# Mutating a nanobody against DinB

The target was the damage-inducible protein DinB, possibly a single domain of it. The nanobody's site was a mostly helical surface that mixed glutamates with nonpolar patches and was bordered by loops.

Target sequence: MDDQSSTVRAPAPARVDPPLAADERTMLTTWLEWHRATVHAKCAGLDPSLSSAAPLPTSPLMTVGGVVSHLRWVEAYWFETVMLNQPDLGPGGKGDPDAEWRRGAEAPLGLLLEEYEAQCAGSREITAKLELGSSARREREPGSRPTLRWVLMHMVEETARHNGHLDLLRELADGARGE

Starting nanobody: QVQLVESGGGSVQAGGSLRLSCAASGNISDFYLVGWFRQAPGKEREGVAALFVKYGVAYYADSVKGRFTVSLDNAKNTVYLQMNSLKPEDTALYYCAATESFELESSLNEESFDYWGQGTQVTVSA

Predicted complex (target, then binder):
């Protein structure tokens, strides 16, 4: 690390295996971090022109870029909009549920990964400032607010499921395999 | 109307340092991305650095990586570019730029930015 980068956040860290035993916060956050790092790992070394490849005829927006864009906005939604009641700035919030997937199919993969990394940094700061039992500032249903605990578990599930999609999309694009 | 004003340019010997400031007339936290660009005589304007304002995460052109650092002071509504280990090749007119838009082509592509300052000159002598 050169001495001029002291205020610049590093890229997402390499994958670190979650501990086999730890408290609830550590288990949730380390599993989420493992899956956040997997998004980067599944994109590493991919020819950028293949990030928009759509190998599923019935799902033309299912692309590597689409998944990265989608996960970036899902992070923003749960940590910023739901937990902190901040405005939903995602393109899908304009009544177009496919907007973030189309954005991901069209934008350069490098930019999408930068945006995902920046979003994840913000999500980590929000997580660090709240207790697991903290209720969201925005209701999902009248009188019903998820906790940070619920949001973390949902994000583990959401990111893991889409990493499964990335596994397949990557293999179909250039033959690279692995989890 | 958003206005961006750069300051801090000047002349310095190679190996020296300068800090550029970009002050915004509006609330700088309303921007998605703030960037620094430069244009040397006879060359096209090129991206130098960009900051995702909300998250404080910055990305740099390879030519300046490790030497330049972007930072934000929300209280002063100002973005800084700290330039260290300056080289004669860094001589250029430096621009601050910003956008509220999420529809970007690249964090360092000038077409991604809607608002531009007037520029501040940096001259690095051998």

Nothing was measured in a lab, and every structure and outcome came from computational prediction. Numbering ran sequentially along each chain, without an antibody scheme.

At the start, the nanobody's CDR2 residues F52, Y55, V57 and Y59 lay along the target helix from E114 to G122, while K54 paired with target E80. In CDR1, Y32 hydrogen-bonded to target R72 and E115. CDR3 made contact through F102, L104 and S107. Each variant was built on and compared with the template, meaning the best design so far.

## N109→R

With N109→R in CDR3, predicted affinity fell sharply. The asparagine had no stable target contact, and the variant could not be placed reliably on DinB, so the contacts offered no explanation.

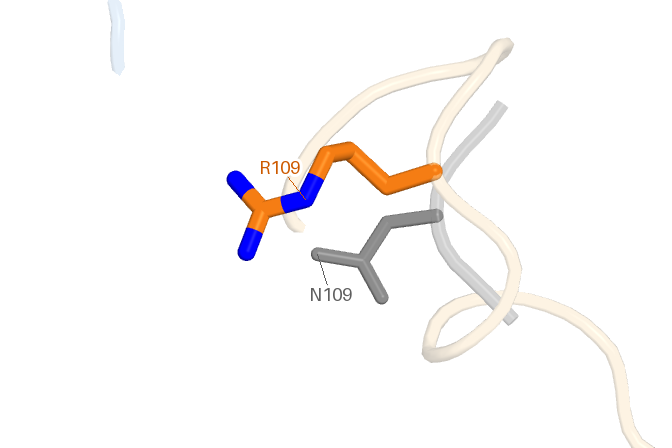
N109→R, with no target residue near enough to draw; close-ups show old side chains in gray, new ones in orange and target residues in blue. These views use one predicted model apiece and draw its polar contacts as dashes; the description keeps to bonds found in a majority of the models.

## G56→Y

G56→Y in CDR2 came out far behind in the prediction. The glycine had made no lasting contact, yet its replacement left the binding mode uncertain. Glycine permits backbone angles that other residues resist, which this loop may have needed.

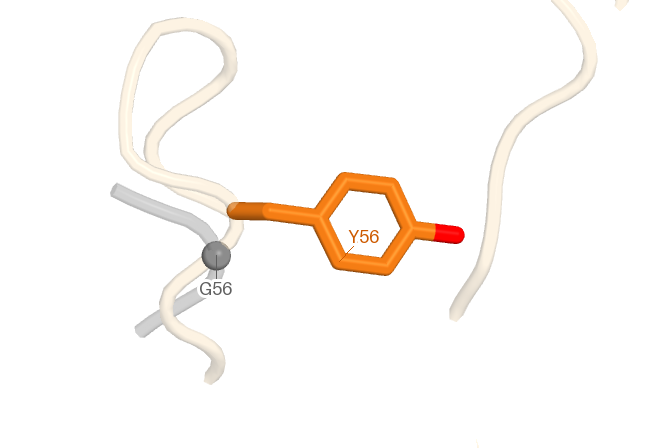
G56→Y, with no target residue within drawing range.

## K54→R and S107→A

Together, K54→R and S107→A were expected to hurt badly. K54 had formed a salt bridge with target E80 and a hydrogen bond with target Q86, while S107 had hydrogen-bonded to target E114. No dependable complex emerged. Arginine kept the charge but changed its geometry, and alanine lacked the hydroxyl, so either could have been responsible.

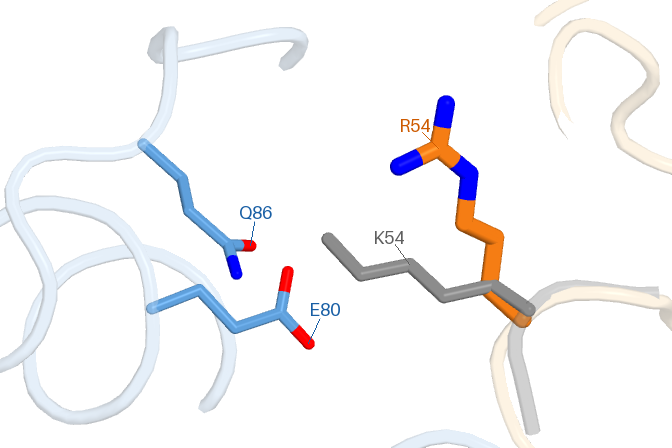
K54→R overlaid on the template's pose, with target E80 and Q86.

## Y55→K and L104→G

Predicted affinity dropped steeply with Y55→K and L104→G. Y55 had hydrogen-bonded to target E80 and Q119 and rested against both, as well as A118 and G122. L104 had covered target L111. The variant had no convincing placement, plausibly because packing surface was removed from two loops at once.

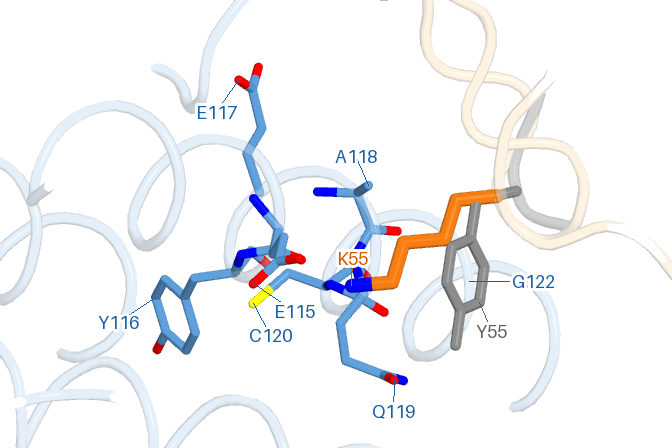
Y55→K overlaid on the template's pose, with target residues including A118, Q119 and G122.

## F102→R and E105→L

The CDR3 pair F102→R and E105→L came out ahead in the prediction and became the template. F102 had lain against target W73 and L89, with a backbone hydrogen bond to target R103. R102 kept only the W73 contact in this model and sat near the like-charged target R72. Position 105 just grazed target P108 and L111, before and after.

These contacts did not explain the gain. Removing an acid and adding a base may have suited the glutamate-rich site, but neither mutation was tested alone.

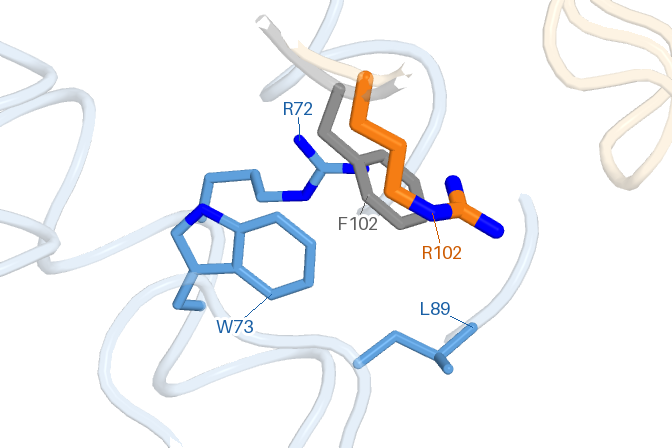
F102→R with target R72, W73 and L89.

## L104→I

Predicted affinity rose with L104→I in CDR3, and the mutation was kept. Isoleucine still rested on target L111 and added a backbone hydrogen bond to target R103. Its branch lies closer to the main chain than leucine's, which may have steadied the loop in a shape suited to that bond.

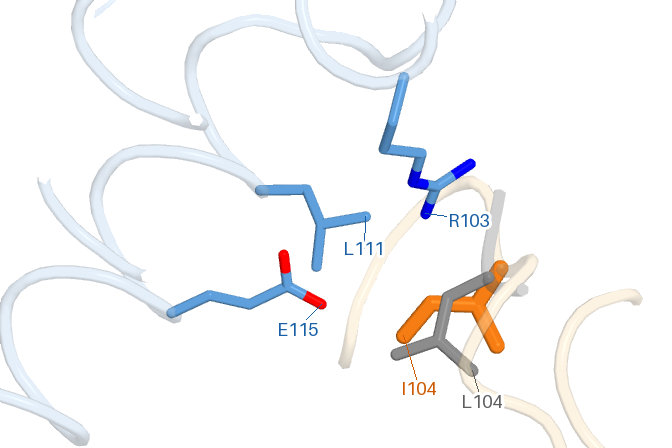
L104→I with target R103, L111 and E115.

## N109→Y

N109→Y left the prediction essentially unchanged and was not adopted. Neither residue held a consistent target contact. Since tyrosine was tolerated, size alone seemed an unlikely reason for the earlier loss with arginine.

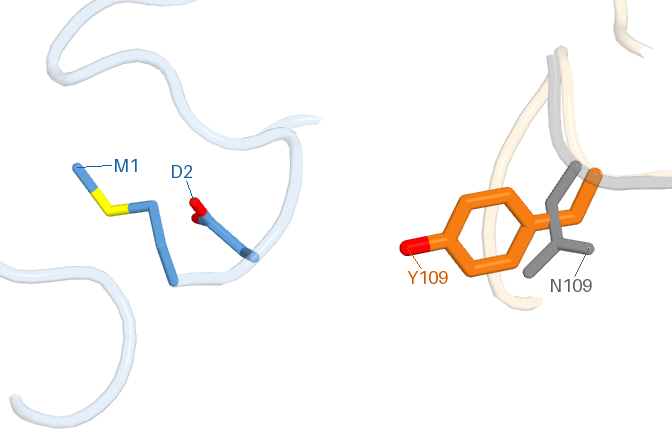
N109→Y with target M1 and D2.

## S107→T

S107→T in CDR3 was expected to help, and it joined the template. Threonine preserved serine's hydrogen bond to target E114. Elsewhere, the bond from K54 to target Q86, seen at the start but since lost, returned. The extra methyl group may have restricted the hydroxyl's orientation, although the local contacts showed no difference.

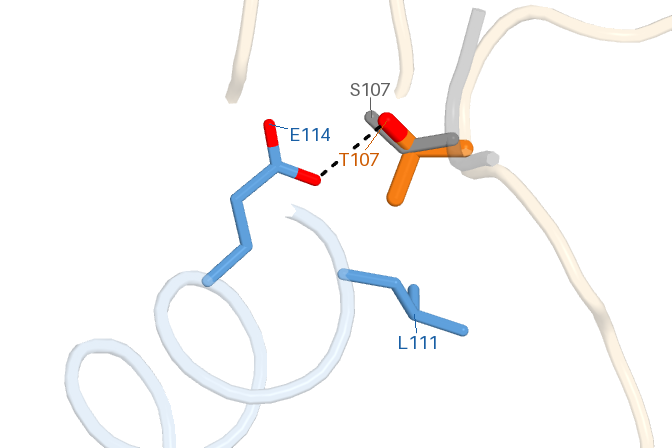
S107→T with target L111 and E114.

## Y59→R and S106→F

Combining Y59→R with S106→F lowered predicted affinity greatly. Y59 had lain against target E114 and hydrogen-bonded to its backbone and to target E117. R59 kept the packing but traded those bonds for a salt bridge with E114. In CDR3, S106 had only brushed target L111, whereas F106 leaned on target P108. The new contacts apparently did not compensate, though the two mutations' effects could not be separated.

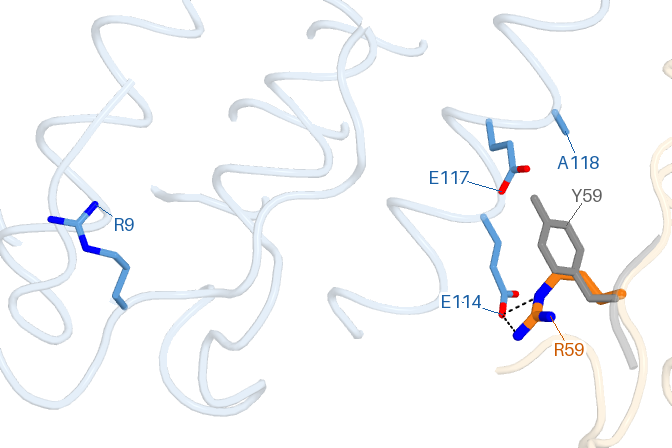
Y59→R with target R9, E114, E117 and A118.

## F52→Y

F52→Y in CDR2 came out behind in the prediction. The ring stayed against target E115 and A118 but lost E114. L105 gained contact with target A107, while R102 lost a backbone hydrogen bond to target R103 that the template had by then recovered. Accommodating the added hydroxyl may have shifted the interface.

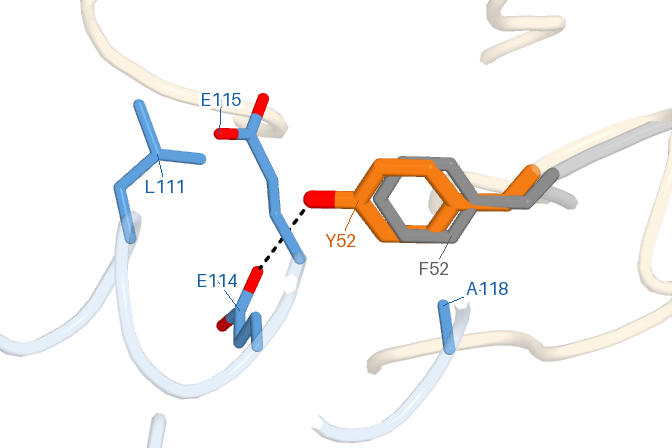
F52→Y with target L111, E114, E115 and A118.

## Y55→W and Y59→W

A large fall in predicted affinity followed Y55→W and Y59→W. W55 kept the hydrogen bond to target E80 but lost the one to Q119, and its packing shrank to target A118 and Q119. W59 lay on target E114 without tyrosine's hydrogen bonds. Larger rings seemed a poor substitute for well-placed hydroxyls.

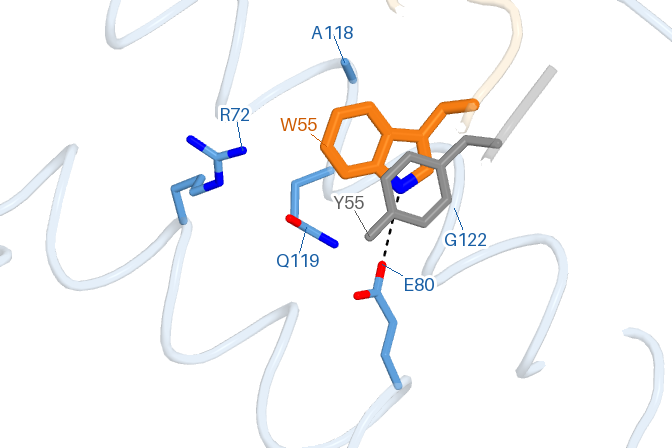
Y55→W with target R72, E80, A118, Q119 and G122.

## Y55→L

On its own, Y55→L was expected to hurt severely, and the nanobody had no reliable position on DinB. Leucine could supply neither the hydrogen bonds to target E80 and Q119 nor a flat ring over the small A118 and G122. Hydrophobicity alone appeared insufficient here.

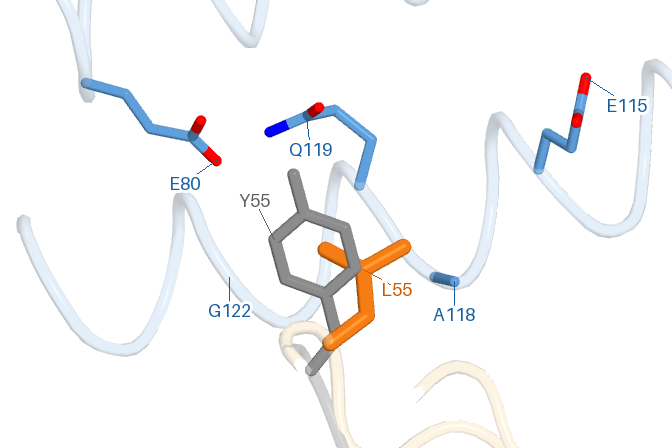
Y55→L overlaid on the template's pose, with target E80, E115, A118, Q119 and G122.

## R102→S and I104→L

The variant with R102→S and I104→L finished far behind in the prediction. S102 retained the backbone hydrogen bond to target R103 but lost arginine's packing against target W73 and L89, probably for lack of reach. L104 still touched target L111 but gave up its own backbone bond to R103.

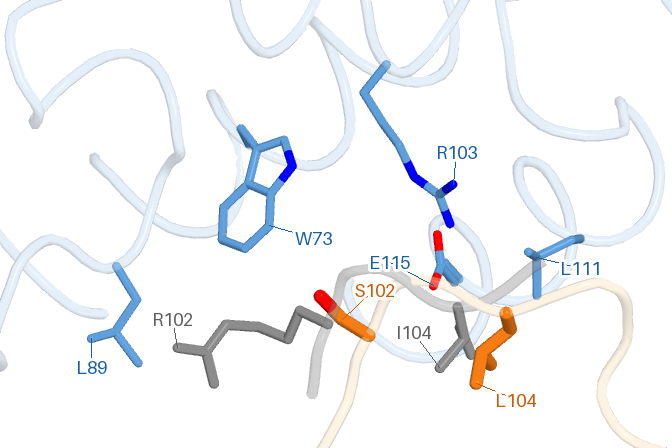
R102→S and I104→L with target W73, L89, R103, L111 and E115.

## I104→L

Predicted affinity also fell with I104→L alone, though less steeply. The contact with target L111 survived, and the backbone bond to target R103 again disappeared. This supported the preference for isoleucine and suggested that R102→S had added its own cost in the preceding variant.

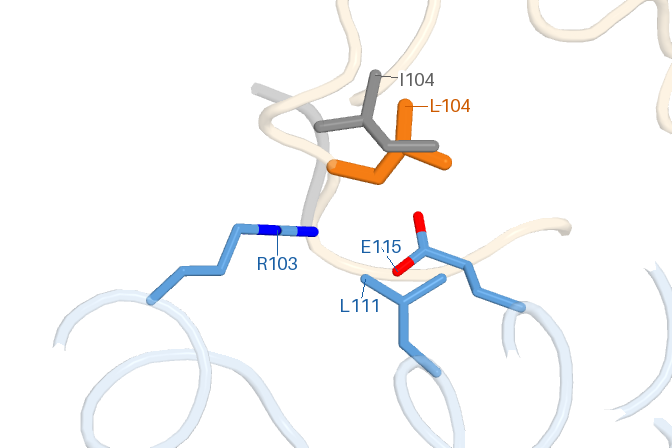
I104→L with target R103, L111 and E115.

## Y55→F and V57→I

Y55→F with V57→I was expected to hurt greatly. F55 still covered target A118, Q119 and G122 but made no hydrogen bonds and no longer touched E80. I57 extended valine's contact with target A118 to A121, and K54 lost its bond to target Q86. The missing hydroxyl was a likely cause, although the bulkier I57 could have contributed.

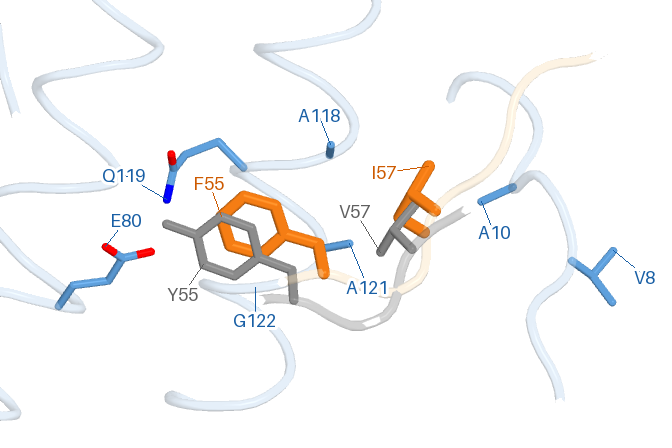
Y55→F and V57→I with target residues including E80, A118, Q119, A121 and G122.

## Y55→N and L105→W

Y55→N and L105→W sent predicted affinity far down and gave no trustworthy complex. Asparagine can form hydrogen bonds but was probably too short to reach target E80 and Q119 as tyrosine had. L105 had by now settled against target P108, where tryptophan may have been too large.

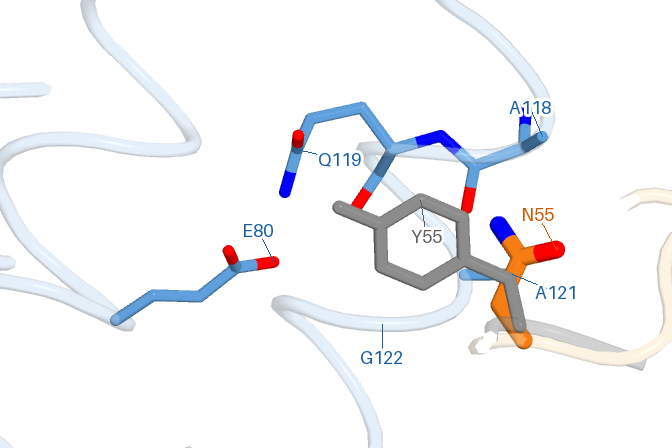
Y55→N overlaid on the template's pose, with target E80, A118, Q119, A121 and G122.

## I104→R

The prediction put I104→R far behind the template. Isoleucine had provided packing against target L111 and a backbone bond to target R103, whereas the variant's placement was unresolved. A long, charged side chain presumably fitted poorly beside a leucine and another arginine.

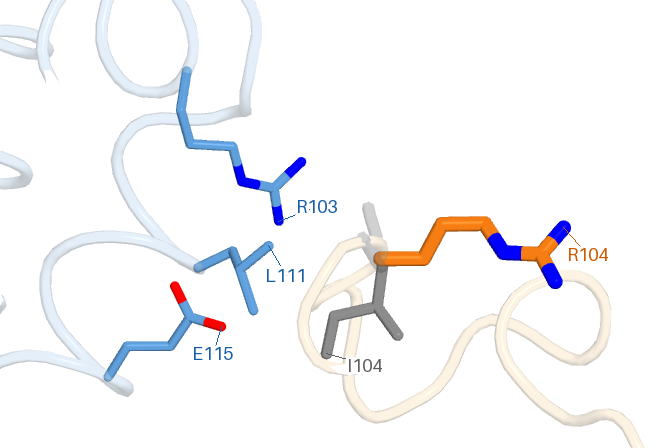
I104→R overlaid on the template's pose, with target R103, L111 and E115.

## Y55→I and I104→V

With Y55→I and I104→V, predicted affinity fell heavily, and no clear binding mode remained. I55 lacked the ring and hydroxyl that had engaged target E80 and Q119, while V104 offered target L111 less surface. Judging from Y55→L, the change at 55 might have been enough, so valine's effect stayed unknown.

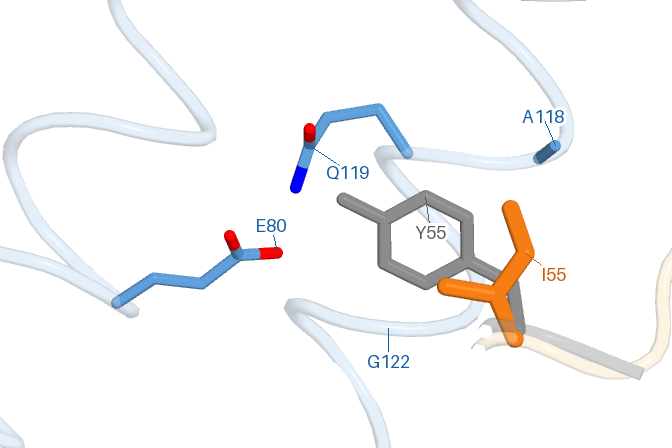
Y55→I overlaid on the template's pose, with target E80, A118, Q119 and G122.

## The design with F102→R, L104→I, E105→L and S107→T

The best design carried these four CDR3 mutations. It came out far ahead of the start in the prediction, with a confidently modelled interface.

Final nanobody: QVQLVESGGGSVQAGGSLRLSCAASGNISDFYLVGWFRQAPGKEREGVAALFVKYGVAYYADSVKGRFTVSLDNAKNTVYLQMNSLKPEDTALYYCAATESREILSTLNEESFDYWGQGTQVTVSA

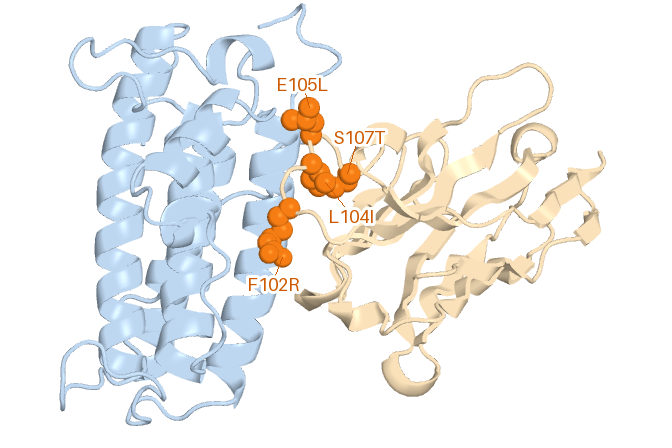
The whole final complex, with DinB in pale blue, the nanobody in pale orange and side chains that differ from the start as orange spheres.

## What the predictions favored against DinB

In CDR2, the predictions favored the original aromatic residues along the target helix. Y55 supplied a ring over target A118 and G122 and hydrogen bonds to E80 and Q119, and every variant replacing it fell far behind, though only leucine was tested alone. Position 52 preferred phenylalanine to tyrosine. K54 and Y59 engaged target glutamates but were changed only in pairs, and Y32 in CDR1 was never varied.

In CDR3, the favored combination was a long side chain at 102 against target W73 and L89, isoleucine at 104 against target L111, leucine at 105 beside target P108, and threonine at 107 bonded to target E114.

The predictions argued against removing the CDR2 tyrosine hydroxyls, adding bulk at G56 or shortening residue 102 to serine. Despite the site's glutamates, they also discouraged adding positive charge indiscriminately, since arginine at either 104 or 109 sharply lowered predicted affinity.